# Editing a minibinder against a Rhodopirellula YdhG-like protein

The target is a YdhG-like domain-containing protein from Rhodopirellula.

Target sequence: MQNDEKSADSLSDTSVAVHGLIHNVLSRCRSEIEEAGKANASIEWHRRLTGLGIGLTLWSMRSNSTKHRFGIVFKPNGNQMAVEMFKGGRVQPFDVFHLDDLNEEVIRSLITRLLVDAPFK

Starting binder sequence: SRHEREDAEKVIRELEELVEEFRRNARRMSPQTRRHYISDIRLLIKYAKVFGIKGPRVRRLEREFEEAVRRV

Structure prediction before any mutation:
């Protein structure tokens, strides 16, 4: 992908739209998780070498301990979405798919998978 | 709303961290690393503006960032 100034403006608009879509879906998921009493949740930005990611961080309603924080980060990279899971300080790959396949249903399926793996319930 | 305020604060805090890291370290960054920081900061500023996250903190951070870019 080219990074000259003219291309950077067009790519920046696309990246803002992608992050906005993810943010909106994560915001709805956060509300549902909180209303169901499953966990505390926040939406956070994460800088990585490949660029900015946006994600959902979850922790137990029973504890303020950071050891129980876990979550998911969506990182656009070129024409792909790289998705990570983290538990405390450990980060691991969770999924990779083409940006053309990004939609609310895909994001929600990943959140459902994340919740199955939650270290607290 | 509380969630909107919380989300805005997260954006502003991430922007603060990025701008401060850039201000401190830009001259000793590789050209590629510098370009990545600039791209990330510009993205986050544009995101903030598009999604209505405005105010003196964002304006100050944008000015500080632009000044830091000029000094490199």

All structures and binding outcomes here are computed predictions, not measurements.

## The binder's first helix

Problem: Gain, loss or no change from glutamine in place of the binder's His3, together with glutamate in place of Leu18?

Solution: A large predicted loss, so the starting binder remains the parent sequence. Within the first helix, His3 rests against target Arg30 and hydrogen-bonds to Glu34, while Leu18 lies against target Arg47. The variant cannot be placed reliably on the target, so its contacts are unknown, and neither edit can be blamed alone.

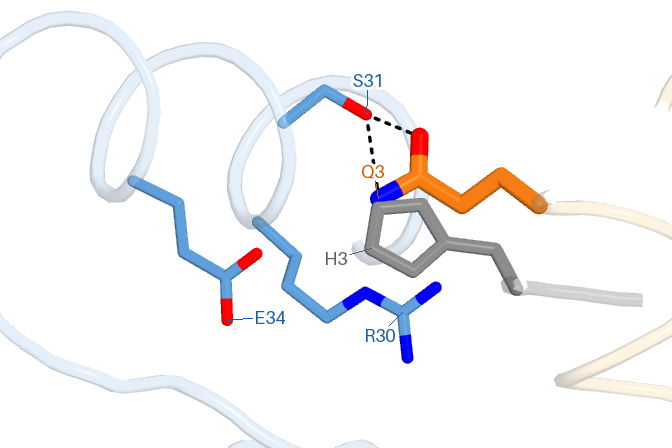
Glutamine in place of His3, near target Arg30, Ser31 and Glu34, with the old side chain gray, the new one orange and target residues blue. Throughout, dashed lines are the polar contacts of just the one model drawn; the description keeps to bonds found in a majority of the models.

Problem: How should the variant with leucine in place of Glu14 rank against the parent sequence?

Solution: Above it in predicted binding, and the edit is carried forward. Glu14, midway along the first helix, leans on target Trp45, whereas leucine reaches both Trp45 and Arg47. A medium-sized nonpolar side chain probably suits the indole ring and the arginine's hydrocarbon stem better than a carboxylate, which is costly to shield from water.

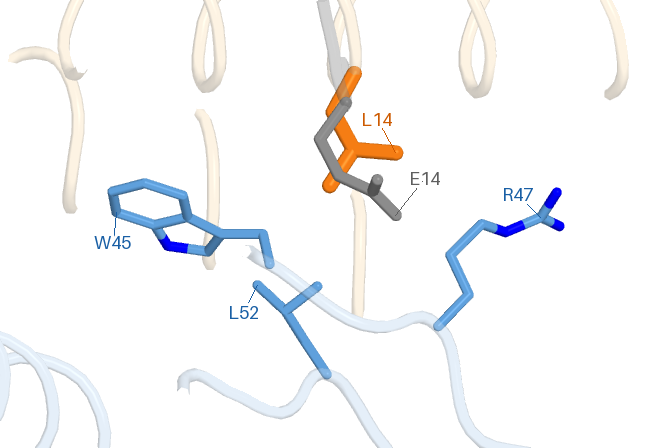
Leucine in place of Glu14, with target Trp45, Arg47 and Leu52.

## Around target His23 and Arg47

Problem: Would you expect methionine in place of the binder's Phe51 to destabilise the complex?

Solution: Yes, the complex is predicted to be less stable, and the parent sequence stands. Phe51, on the second helix, sits against target His23, which methionine only grazes. Binder Tyr47 also trades its packing against target Gly20 and His23 for Trp45. Looser packing here may explain the drop, though that could depend on the neighbouring side chains.

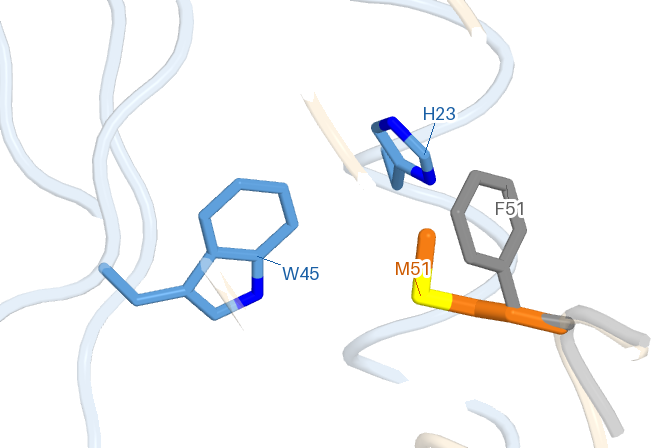
Methionine in place of Phe51, with target His23 and Trp45.

Problem: Does tryptophan in place of Tyr37 hurt the binder's binding?

Solution: No, predicted binding is essentially unchanged, and the edit is not kept. Tyr37, on the second helix, lies against target Arg47 and hydrogen-bonds to it. Tryptophan keeps the packing without the bond, which suggests that this hydrogen bond is dispensable.

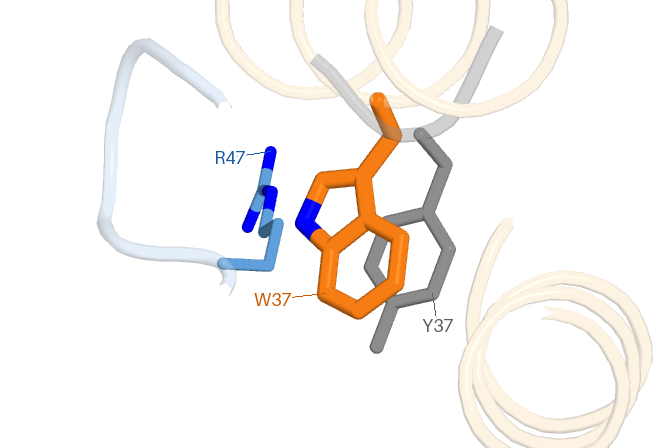
Tryptophan in place of Tyr37, with target Arg47.

Problem: Glutamate in place of the binder's Asp7: good idea or bad idea for binding?

Solution: Bad idea; predicted binding drops sharply, and Asp7 stays. From the first helix, aspartate hydrogen-bonds to target His23, forms a salt bridge with Arg30 and nestles against His23 and Trp45. Glutamate merely brushes target His23, Arg30 and Ile43. The charge is the same, so the extra methylene probably carries the carboxylate out of register with its partners.

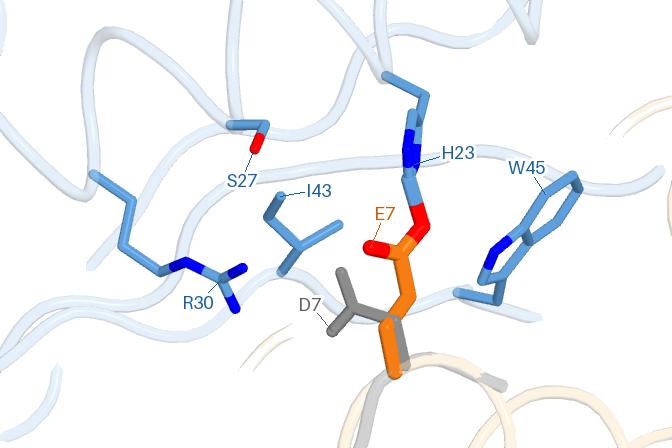
Glutamate in place of Asp7, with target His23, Arg30, Ile43 and Trp45.

## The patch around target Val16, His19 and Trp45

Problem: Is the interaction likely to be reinforced by phenylalanine in place of the binder's Leu43?

Solution: Yes, it is predicted to be reinforced, and this variant becomes the parent sequence. Leu43, on the second helix, contacts target Ser15, Val16 and Leu52. Phenylalanine keeps these and adds His19 and Trp45. The broad ring appears to fill the space between the target's helix and strands more completely.

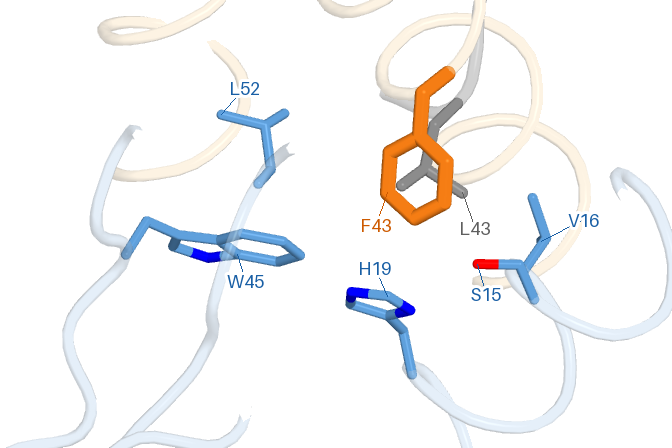
Phenylalanine in place of Leu43, with target Ser15, Val16, His19, Trp45 and Leu52.

Problem: Gain, loss or no change from threonine in place of the binder's Tyr47?

Solution: A large computed loss, so tyrosine is retained. One helical turn from Phe43, Tyr47 covers target Val16, His19 and Trp45, while threonine only skims Val16 and His19. Binder Leu14 and Phe43 also lose contact with target Trp45. Threonine is probably too short to stand in for the ring or support the packing around it.

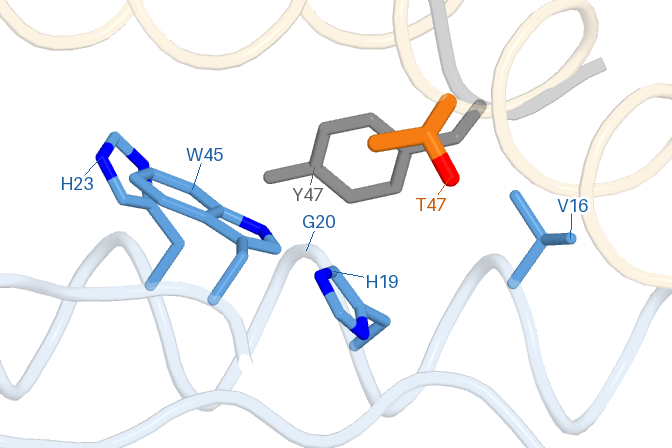
Threonine in place of Tyr47, with target Val16, His19 and Trp45.

Problem: Where should the variant with valine in place of Phe43 rank against the parent sequence?

Solution: Far below it in predicted binding, and the edit is dropped. Phenylalanine spans target Ser15, Val16, His19, Trp45 and Leu52. Valine makes only glancing contact with target Ser12, Ser15, Val16 and Leu52. Being nonpolar seems insufficient here if the side chain cannot reach across the patch.

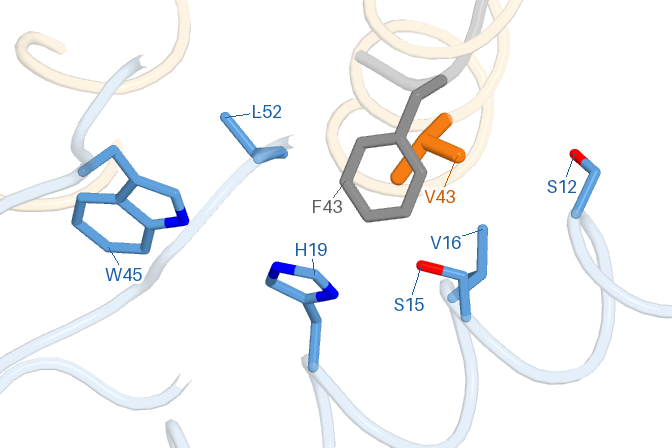
Valine in place of Phe43, with target Ser15, Val16, His19, Trp45 and Leu52.

## The ends and middle of the interface

Problem: Would you expect arginine in place of the binder's His3, along with methionine in place of Phe51, to destabilise the complex?

Solution: No, the complex is predicted to be more stable, and both edits enter the parent sequence. Histidine hydrogen-bonds to target Glu34; arginine forms a salt bridge with it and bonds to the backbone of target Ala41, although packing against target Arg30 now brings like charges close. Met51 contacts target Gly20 as well as His23. Since methionine alone fares worse in an earlier parent sequence, Arg3 is the likelier source of the gain, but no variant isolates it.

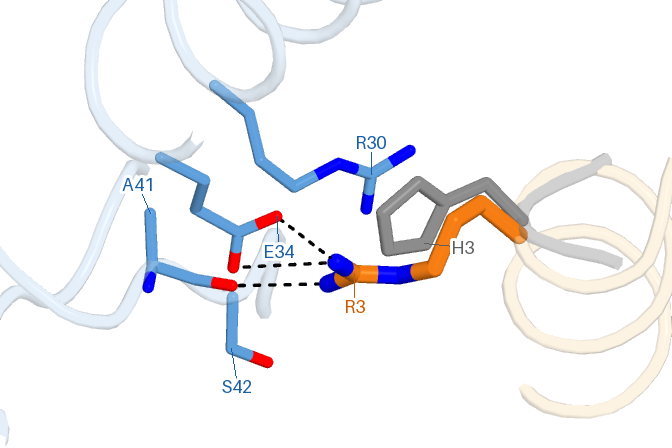
Arginine in place of His3, with target Arg30, Glu34, Ala41 and Ser42.

Problem: Does phenylalanine in place of Ile12, combined with alanine in place of Leu14, hurt the binder's binding?

Solution: Yes, predicted binding suffers greatly, and neither edit is kept. Position 12 of the first helix has no lasting target contact with either side chain. Leu14 touches target Trp45, Arg47 and Leu52, and alanine holds none of them steadily. That lost packing is the more plausible cause, though an effect of Phe12 on the binder's own fold cannot be excluded.

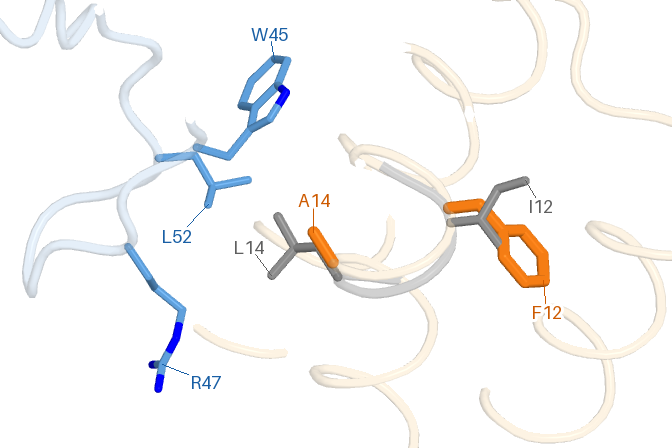
Alanine in place of Leu14 and phenylalanine in place of Ile12, with target Trp45, Arg47 and Leu52.

Problem: Leucine in place of the binder's Phe43: good idea or bad idea?

Solution: Bad idea; modelled binding falls steeply, and Phe43 stays. Leucine still meets target Ser15, Val16 and Leu52 but gives up His19 and Trp45. This reverses the earlier edit in a newer parent sequence, and again suggests that the ring's extra reach matters.

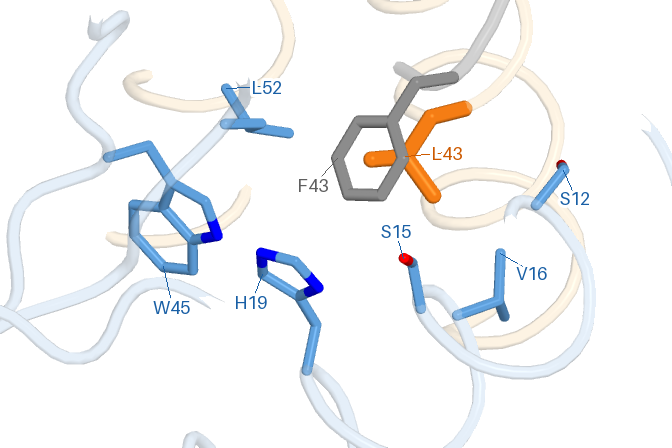
Leucine in place of Phe43, with target Ser15, Val16, His19, Trp45 and Leu52.

Problem: Is tyrosine in place of the binder's Phe43 likely to reinforce the interaction?

Solution: No, it is predicted to undermine it, so the parent sequence is unchanged. Tyrosine adds hydrogen bonds to target His19 and to the side chain and backbone of Ser15, but it no longer contacts target Trp45. Binder Leu14 also parts from target Arg47 and Leu52. The new bonds may not repay the cost of burying a hydroxyl and disturbing the nonpolar fit.

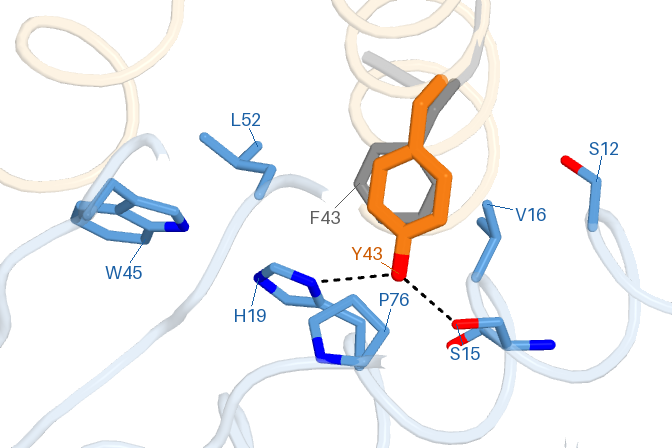
Tyrosine in place of Phe43, with target Ser15, Val16, His19, Trp45 and Leu52.

## The target's strands and flanking helices

Problem: Gain, loss or no change from phenylalanine in place of the binder's Leu14?

Solution: A large predicted loss, and leucine remains. Phenylalanine keeps leucine's contacts with target Trp45, Arg47 and Leu52 and adds His46, so its own contacts do not explain the result. Elsewhere, binder Glu17 and Leu18 lose target Arg47, and binder Arg3 loses its bond to target Ala41. The bulkier ring may be nudging the first helix out of position.

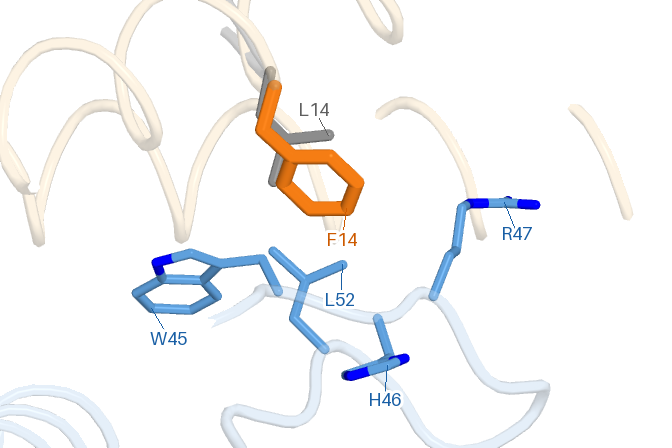
Phenylalanine in place of Leu14, with target Trp45, His46, Arg47 and Leu52.

Problem: How should a variant with tryptophan in place of both Arg3 and Glu21 rank against the parent sequence?

Solution: Far below it in computed binding, so both edits are discarded. The parent sequence has salt bridges toward opposite ends of its first helix, from Arg3 to target Glu34 and from Glu21 to target Arg47. Uncharged tryptophan can form neither. The variant yields no dependable bound structure, however, and the effects of the two edits cannot be separated.

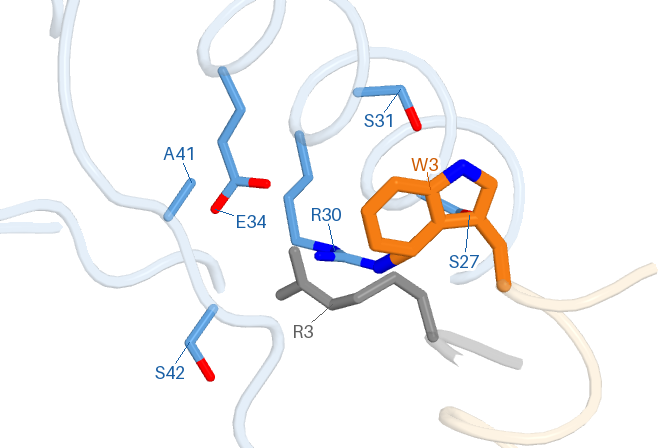
Tryptophan in place of Arg3, with target Arg30, Glu34 and Ala41.

Problem: Would you expect glutamine in place of the binder's Met51 to destabilise the complex?

Solution: No, predicted stability stays about the same, and methionine is retained. Met51 rests on target Gly20 and His23, whereas the similarly sized but polar glutamine lightly touches Gly20 and Asn24. Methionine's packing therefore seems to contribute little in this parent sequence.

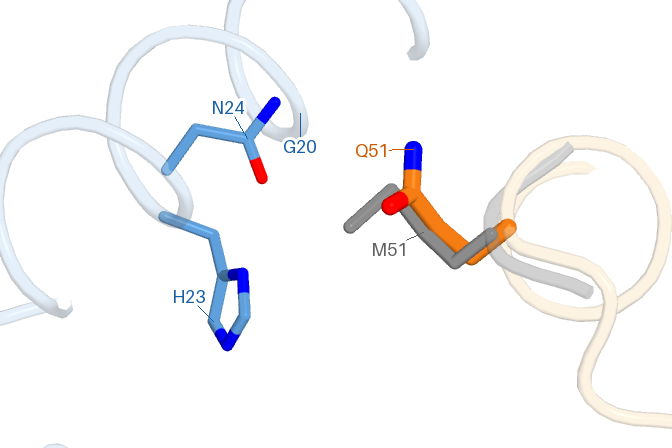
Glutamine in place of Met51, with target Gly20, His23 and Asn24.

Problem: Does tryptophan in place of Leu44 hurt the binder's binding?

Solution: Yes, predicted binding is much weaker, and Leu44 stays. Both side chains reach target Trp45 and Leu52 from the second helix. With tryptophan, however, binder Leu14 loses target Leu52, and binder His36 loses its hydrogen bonds to the backbone of target Arg48 and Leu49. The large indole probably crowds a space that leucine already fills.

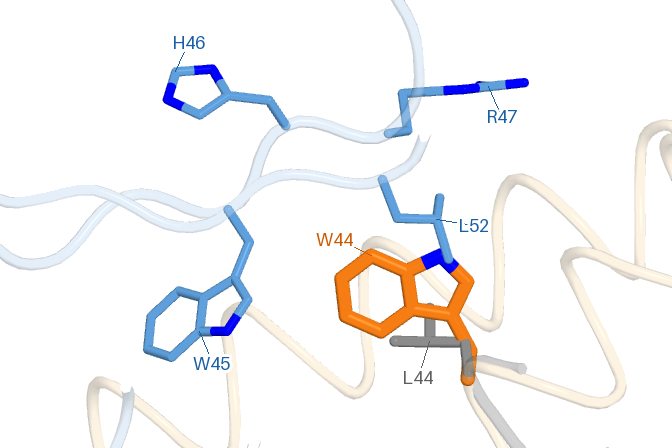
Tryptophan in place of Leu44, with target Trp45, His46, Arg47 and Leu52.

Problem: Aspartate in place of the binder's Glu17: good idea or bad idea for binding?

Solution: Neither, really. Predicted binding holds steady, and the edit is not adopted. Glu17, on the first helix, forms a salt bridge with target Arg47, while the shorter aspartate has no persistent target contact. Binder Glu21 also loses that arginine, but binder Asp40 now pairs with it and Tyr37 settles against it. This exchange of partners may offset the loss.

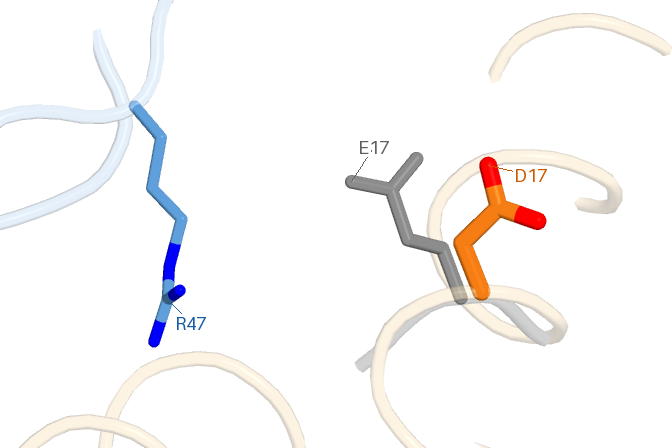
Aspartate in place of Glu17, with target Arg47.

## The whole interface

The best design overall carries arginine in place of His3, leucine in place of Glu14, phenylalanine in place of Leu43 and methionine in place of Phe51. Its predicted binding is far better than that of the starting binder, and its interface is modelled with confidence.

Final binder sequence: SRREREDAEKVIRLLEELVEEFRRNARRMSPQTRRHYISDIRFLIKYAKVMGIKGPRVRRLEREFEEAVRRV

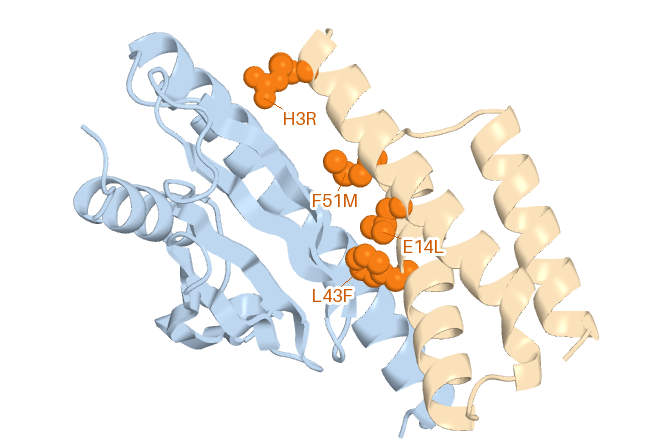
The whole final complex, with the target pale blue, the binder pale orange and the side chains that differ from the start as orange spheres.

The predictions favor a closely fitted, largely nonpolar centre over target Val16, His19, Trp45 and Leu52. On the binder, that means phenylalanine at position 43, ahead of tyrosine, leucine and valine, and the tyrosine ring at 47 over a short threonine. Leucine is the preferred size at 14 and 44, where the larger aromatics tried are expected to weaken binding greatly.

Around that centre, they favor polar side chains of suitable length. Binder position 7 does much better with aspartate than glutamate against target His23 and Arg30. Arginine at 3 appears to suit target Glu34, though the evidence comes from paired edits. There is more latitude at binder positions 17, 37 and 51, where aspartate, tryptophan and glutamine respectively leave predicted binding about level.

The edits to avoid, by these predictions, are those that shrink the binder's central rings, add a hydroxyl to Phe43, lengthen Asp7 or crowd the spaces held by Leu14 and Leu44.